Engineer: The target is a HIT domain-containing protein from the Parcubacteria group: MDKEKTAKYVDPNNARPGHAYEGVIKAIAEEKVCPFCPEQLANFHKQPVEIDGIYWLATKNQYPYTCVRHHLLLIHKAHIEHVEELSPEAWVELKEIITKLNRGREIAGGTFMLRFGETTYTGASVTHLHAHIIQSDPDHERYREPKSMPGVIARVG

The starting binder is a nanobody: QVQLVESGGGLVQTGDSLRLSCAASGRTAPIKQMGWFRQAPGKERELVAAITAPGDKTYYADFAKGRFTISRDNAKNMLYLRMSSLKPEDTAVYYCAAARFYTTTPDEPYYDYWGQGTQVTVSS

The two are predicted to dock like this:
């Protein structure tokens, strides 16, 4: 499909198959709206906004990955899709918000991940630029299962 | 930079009322939220109450509900805490704090600016 003729806000191919999230992403795709734009966020995301900044919102992920202790979303308020569209001021604010979240939730270690651009390459389900703070849960029962591959797994394409 | 100066602390008796004031001065990024915290001897600093800059939303710790009232005067850049029905366990240093961002989690790490504190002592 010619991308100039169709706005793409979500990518159902990147939603985990058979998970409740897959059904949600498919329904959003049919509505042809961006679920992370400010005018739509409350319709699709029921977790409270933990920090409301100038450029970023911080909130819990409504559909966290398996084996997480924390899974936070940092959603850019304006709809942008590429990392080079971030202003220097947005980057400074992002660092400040990460610092506040890490201290407030006592996150001693974790992964910061920001997927950008075409979802074919990134594994992102939503094109609207957002980042993740992810802390695994080493006490999760999967860490004790024989032959399991414990840990938090996120596709990058 | 924002500077915060508390006043109105002192020695009172159980059952008394007291109003704390916090004067905010300086010119920096807009303040979105303010709060009162307290720290009793040997304890960690804890939230008492918080208020958004427009004054439209407030939060109170459980121990403060029904006894304490937070309010703002934006024209004078003042924050207030009216404390009534004071108890000995309310004895603490009370701090004014301000945050550059709104937060639904009014925990200490989310606040950017802090006053020096004012002592409140409630005798039996």
């Amino acid at each position: 499909m010619d991308k100039e003729k169709t706005a793409k806000y979500v990518d159902p191919n990147n939603a985990r198959p058979g998970h409740a999230y897959e059904g949600v992403i498919k329904a959003i795709a049919e509505e042809k709206v961006c679920p992370f734009c400010p005018e739509q966020l409350a319709n699709f995301h029921k977790q409270p906004v933990e920090i409301d900044g100038i450029y970023w919102l911080a909130t819990k992920n409504q559909y966290p990955y398996t084996c997480v202790r924390h899974h936070l979303l940092l959603i850019h308020k304006a709809h942008i899709e590429h990392v080079e569209e971030l202003s220097p001021e947005a980057w400074v604010e992002l660092k400040e918000i990460i610092t506040k979240l890490n201290r407030g939730r006592e996150i001693a270690g974790g992964t910061f991940m920001l997927r950008f651009g075409e979802t074919t390459y990134t594994g992102a389900s939503v094109t609207h630029l957002h980042a993740h703070i992810i802390q695994s849960d080493p006490d999760h029962e999967r860490y004790r299962e024989p032959k399991s591959m414990p840990g938090v797994i996120a596709r990058v394409g | 930079q924002v500077q915060l100066v508390e006043s109105g602390g002192g020695l009172v008796q159980t059952g008394d009322s007291l109003r704390l004031s916090c004067a905010a001065s300086g010119r920096t990024a807009p303040i979105k939220q303010m709060g009162w915290f307290r720290q009793a001897p040997g304890k960690e600093r804890e939230l008492v109450a918080a208020i958004t800059a427009p004054g439209d939303k407030t939060y109170y710790a459980d121990f403060a509900k029904g006894r304490f009232t937070i309010s703002r005067d934006n024209a004078k850049n003042m924050l207030y805490l009216r404390m009534s029905s004071l108890k000995p366990e309310d004895t603490a240093v009370y701090y004014c704090a301000a945050a550059r961002f709104y937060t639904t989690t009014p925990d200490e790490p989310y606040y950017d600016y802090w006053g020096q504190g004012t002592q409140v002592t409630v005798s039996s």

Where do they meet?

Analyst: The site combines a target strand, E50 to D52, its flanking loops, and a helical face carrying E96, K100, R103 and G104. The binder's CDR3 loop hydrogen-bonds along the strand, sets F101 and Y110 against both strand and helix, and forms salt bridges with the helix. Numbering is sequential along each chain, without an antibody scheme. All structures and binding changes here are predicted, not measured.

Engineer: The first round makes R100E, Y102T, Y110F and D112Y. True or false: this variant binds less tightly than its parent, the best design so far.

Analyst: True, it is predicted to bind far less tightly. In the parent, binder R100 pairs with target E96, binder D112 pairs with target K100, and binder Y110 hydrogen-bonds to target E50. The changes remove the groups behind all three links, plus the ring resting on target D52. Any of these losses could matter, but the variant has no reliable pose to inspect.

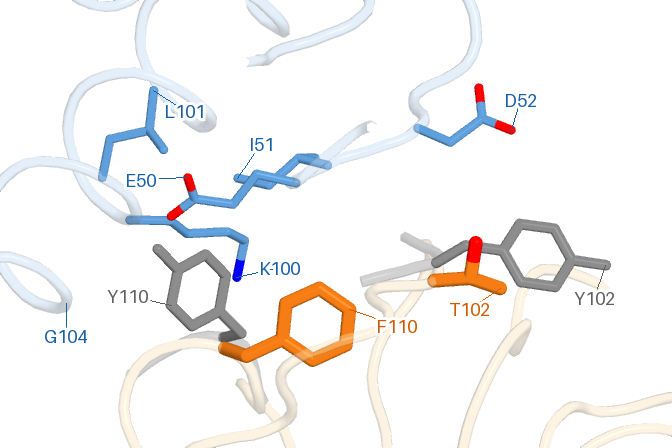
Y110F and Y102T are laid onto the parent's pose, with old side chains gray, new ones orange, and target residues including E50, D52 and K100 blue. Here and below, any dashes link polar atoms that lie close in one sampled model; a bond that most other predictions lack is treated as absent in the text.

Engineer: Can the T105V variant out-bind the parent?

Analyst: No, it ties in the prediction. Threonine only grazes target E50, while the similarly sized, nonpolar valine packs against it. That contact brings no evident gain, so T105 stays.

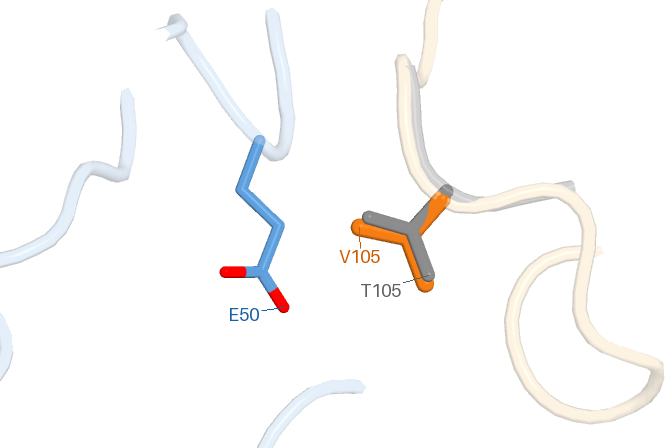
T105V is shown beside target E50.

Engineer: Does T103I improve binding, or is it a liability?

Analyst: It's a predicted liability. Binder T103 hydrogen-bonds to the backbone of target E50, and isoleucine has no hydroxyl to do so. That is a plausible cause, though the variant's placement is uncertain.

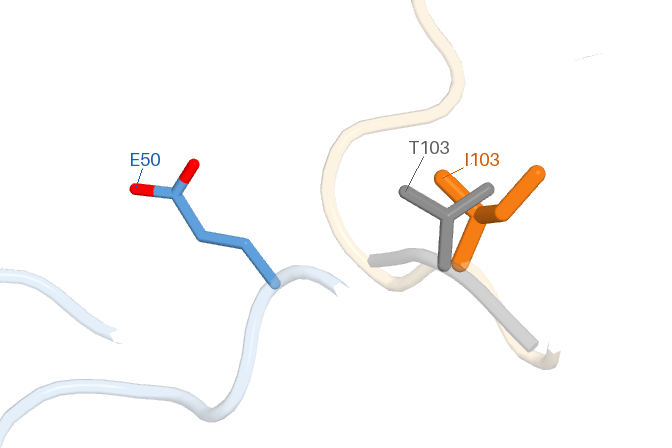
T103I is shown beside target E50.

Engineer: What happens when the binder carries F101L, Y102R, T103A and Y110F?

Analyst: Predicted binding deteriorates sharply, and no dependable pose emerges. The parent's F101 lies against target I51, G53, E93 and K100, and its Y102 against target D52. Both rings go, as do two hydroxyls that bond to target E50, so the blame cannot be divided.

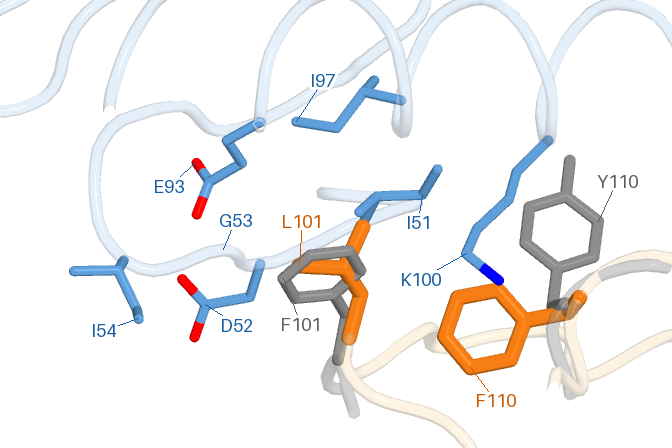
F101L and Y110F appear with target residues including I51, G53 and K100.

Engineer: If T105K and Y110K were adopted, would they be worth keeping?

Analyst: No, computed binding declines steeply. Binder T105 hardly meets the target, but Y110 bonds to target E50 and rests on target I51, K100 and G104. Lysine may replace that broad ring poorly and put like charge near target K100. With two changes and no trustworthy pose, that remains an inference.

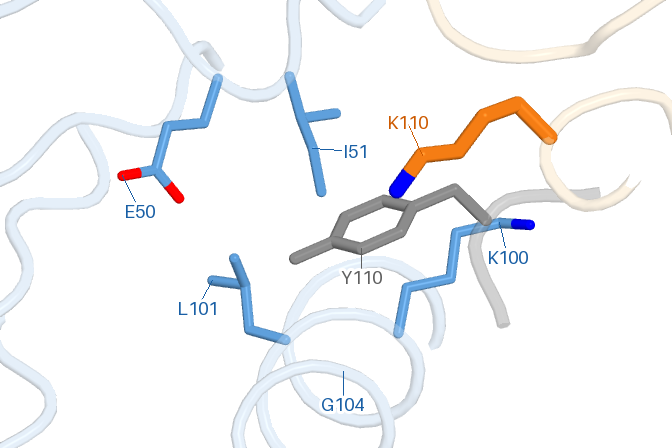
Y110K appears with target E50, I51, K100, L101 and G104.

Engineer: Is binding worse or better with R100K and T105N?

Analyst: Better, by prediction, and this becomes the parent. Binder K100 keeps the salt bridge to target E96 without arginine's close approach to the target's own positive K100. Binder N105 only brushes target E50, as threonine does. Less repulsion is possible, but this round isolates neither change.

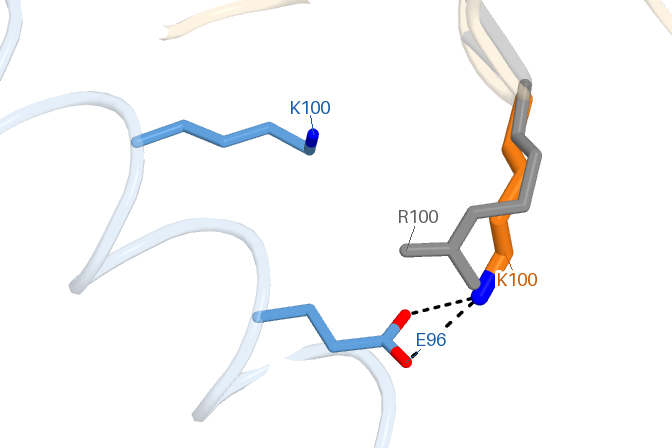
R100K is shown with target E96 and K100.

Engineer: True or false: the variant with K100I, Y102R, T103Y and Y111V binds less tightly than the parent.

Analyst: True, modelled binding is much weaker. Isoleucine cannot form the salt bridge to target E96, and tyrosine probably cannot reproduce threonine's short reach to the target E50 backbone. The binder also loses rings that lie on target D52 and skim target K100. The new contacts are unresolved.

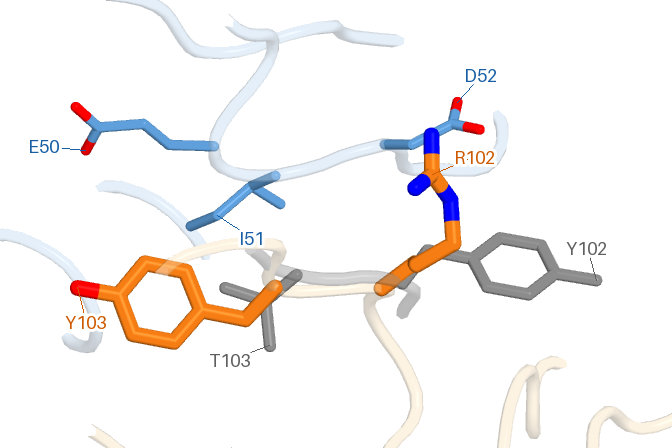
Y102R and T103Y appear with target E50, I51 and D52.

Engineer: Can a variant with K100L, F101Y, T104S and Y111W out-bind the parent?

Analyst: No, it is predicted to fall far short, with no convincing pose. Leucine forfeits the charge that pairs with target E96. The others add a hydroxyl to the ring on target I51 and I97, trim a residue bonded to target V49 and E50, and enlarge a marginal one near target K100. Their effects cannot be separated.

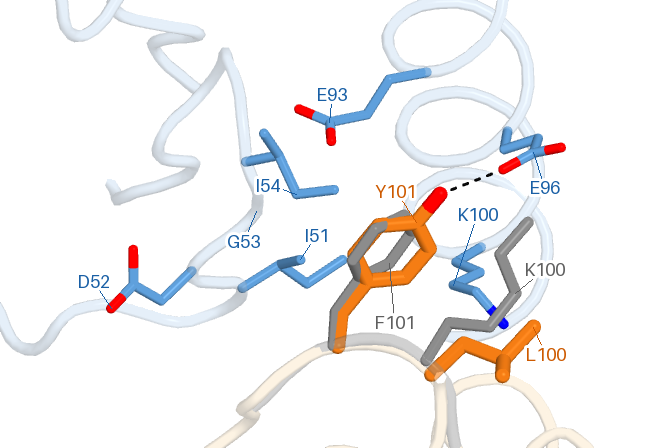
F101Y and K100L appear with target residues including I51, E96 and K100.

Engineer: Does Y102R alone improve binding, or is it a liability?

Analyst: It improves predicted binding and joins the parent. The backbone-to-backbone hydrogen bond with target D52 survives, but tyrosine's packing there goes, as does binder T104's bond to target V49. A positive charge may suit the acidic strand, yet the contacts don't explain the gain. Both earlier losing combinations contain this change, so a poor group can hide a useful member.

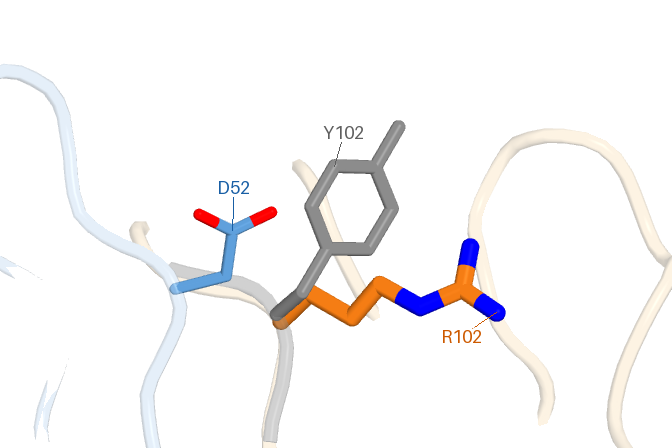
Y102R is shown beside target D52.

Engineer: What happens to binding with T104F and Y111Q?

Analyst: It is expected to deteriorate greatly. Binder T104 pairs its backbone with target E50, while Y111 scarcely reaches target K100. A bulky phenylalanine might disrupt the pairing, but the variant cannot be placed reliably, and Y111Q may contribute.

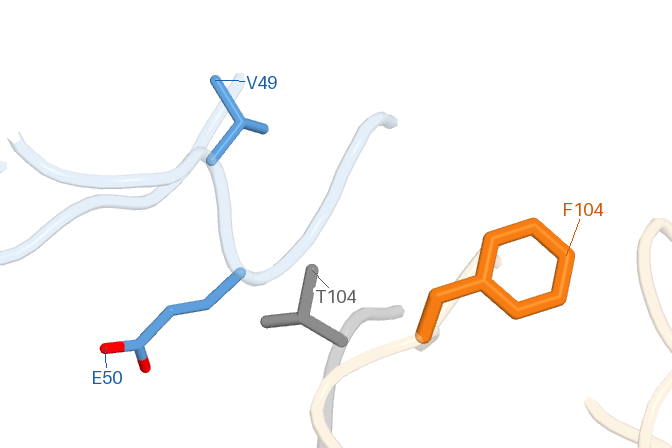
T104F is shown with target V49 and E50.

Engineer: Would K32R, F101V, D107Q and P109A be worth keeping?

Analyst: Yes, predicted binding improves, and all four carry forward. In CDR1, binder K32 has no stable contact, whereas R32 hydrogen-bonds to the backbone of target D52 and G53, despite nearing the positive target K77. The smaller V101 keeps target I51, G53 and K100 but gives up E93 and I97. Binder Q107 gains a contact with target G104, which A109 releases while staying on target R103.

Elsewhere, binder R102 gains packing and a salt bridge with target D52, T104 regains its bond to target V49, and Y110 leaves target G104. A fuller hold on the strand may explain the gain, though no single change can claim it.

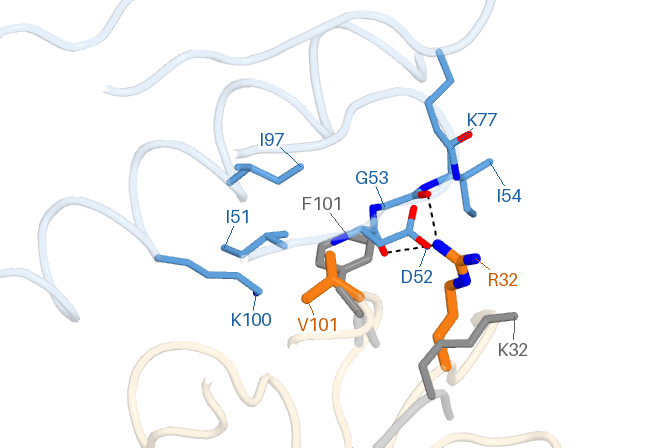
F101V and K32R appear with target residues including I51, D52, G53 and K77.

Engineer: Is binding worse or better with N105T?

Analyst: Neither; it is essentially unchanged in the prediction. Both residues only skim target E50, which fits a tolerant position. The parent keeps N105.

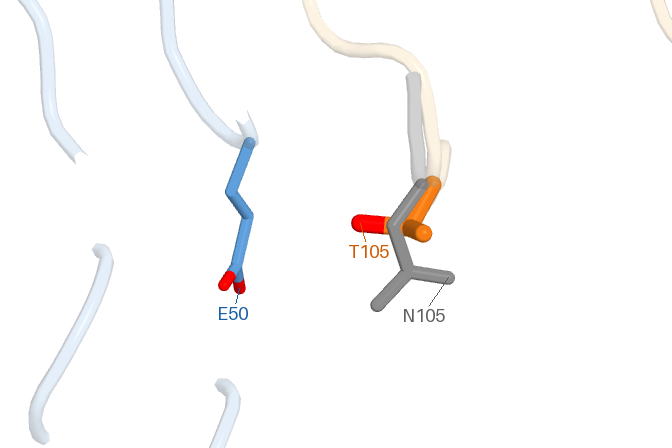
N105T is shown beside target E50.

Engineer: True or false: the K100R variant binds less tightly than the parent.

Analyst: False; computed binding is roughly equal, and lysine stays. Arginine keeps the bridge to target E96 and again approaches target K100, so that repulsion seems to cost little here. Neither single reversal explains the earlier gain from R100K with T105N, although the surrounding residues now differ.

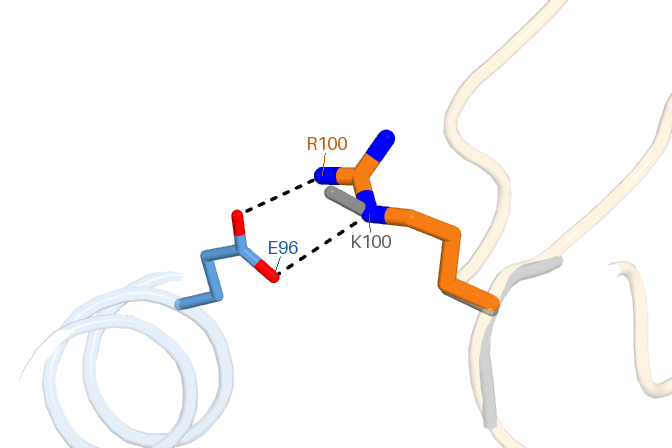
K100R is shown beside target E96.

Engineer: Can a variant with P30V, V101I, A109I and D112L out-bind the parent?

Analyst: No, its predicted binding falls far short. Binder P30 rests on target I54, V101 on target I51, G53 and K100, and A109 on target R103. Reshaping these may spoil the fit, and leucine cannot keep D112's salt bridge to target K100. Without a credible pose, the cause stays open.

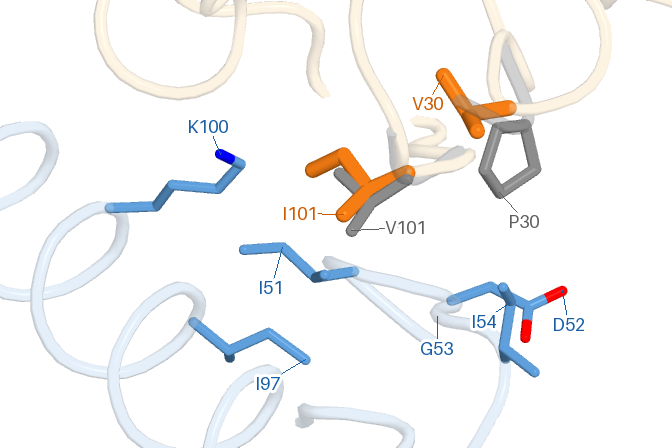
V101I and P30V are laid onto the parent's pose near target residues including I51, I54 and K100.

Engineer: Does Y110W improve binding, or is it a liability?

Analyst: It's a liability in the prediction. Tryptophan still lies against target I51, K100 and L101, and adds contact with target G104 and a backbone hydrogen bond to target K100. However, tyrosine's hydrogen bond and packing with target E50 disappear. Binder T104 also loses its bond to target V49, and Q107 its contact with target G104. The larger ring seems to trade strand contacts for less useful helix contacts.

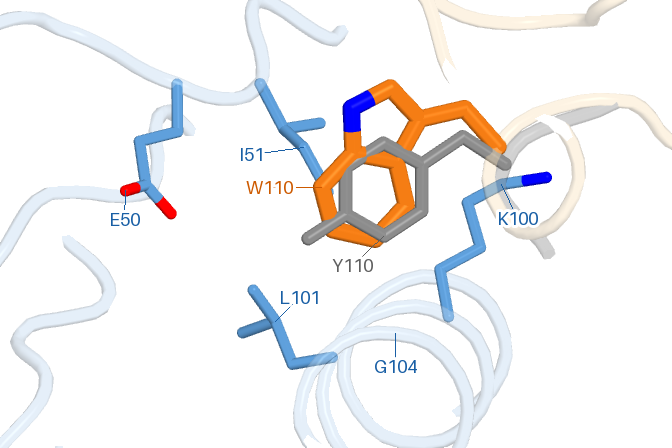
Y110W appears with target E50, I51, K100, L101 and G104.

Engineer: Which design is best overall?

Analyst: The one carrying K32R, R100K, F101V, Y102R, T105N, D107Q and P109A: QVQLVESGGGLVQTGDSLRLSCAASGRTAPIRQMGWFRQAPGKERELVAAITAPGDKTYYADFAKGRFTISRDNAKNMLYLRMSSLKPEDTAVYYCAAAKVRTTNPQEAYYDYWGQGTQVTVSS

It is predicted to bind far better than the start, with moderate confidence in the interface.

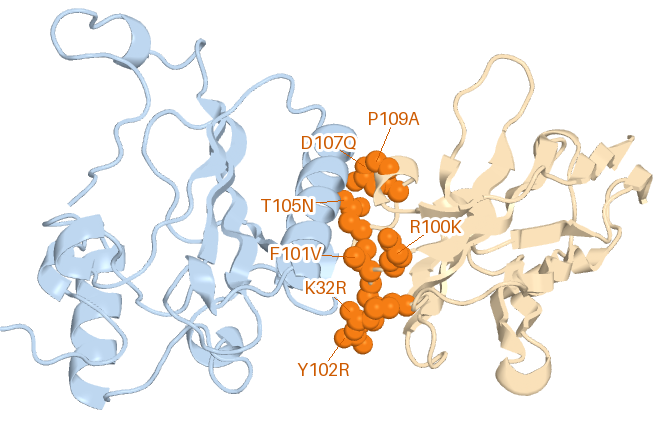
The final complex shows the target in pale blue, the binder in pale orange, and side chains that differ from the start as orange spheres.

Engineer: What does this target want from a binder?

Analyst: The predictions favor a CDR3 that hydrogen-bonds along target V49 to D52, with arginine at binder 102 facing the aspartate and threonines at 103 and 104. On the helix, they favor complementary charges: lysine or arginine at binder 100 for target E96, and aspartate at binder 112 for target K100. Tyrosine at binder 110 spans strand and helix. Binder R32, V101, Q107 and A109 are favored as a set, while 105 tolerates the small residues tried.

They disfavor isoleucine at binder 103 and tryptophan at 110. Removing either helix salt bridge or putting bulk at binder 104 also looks best avoided, though that evidence comes only from combined changes.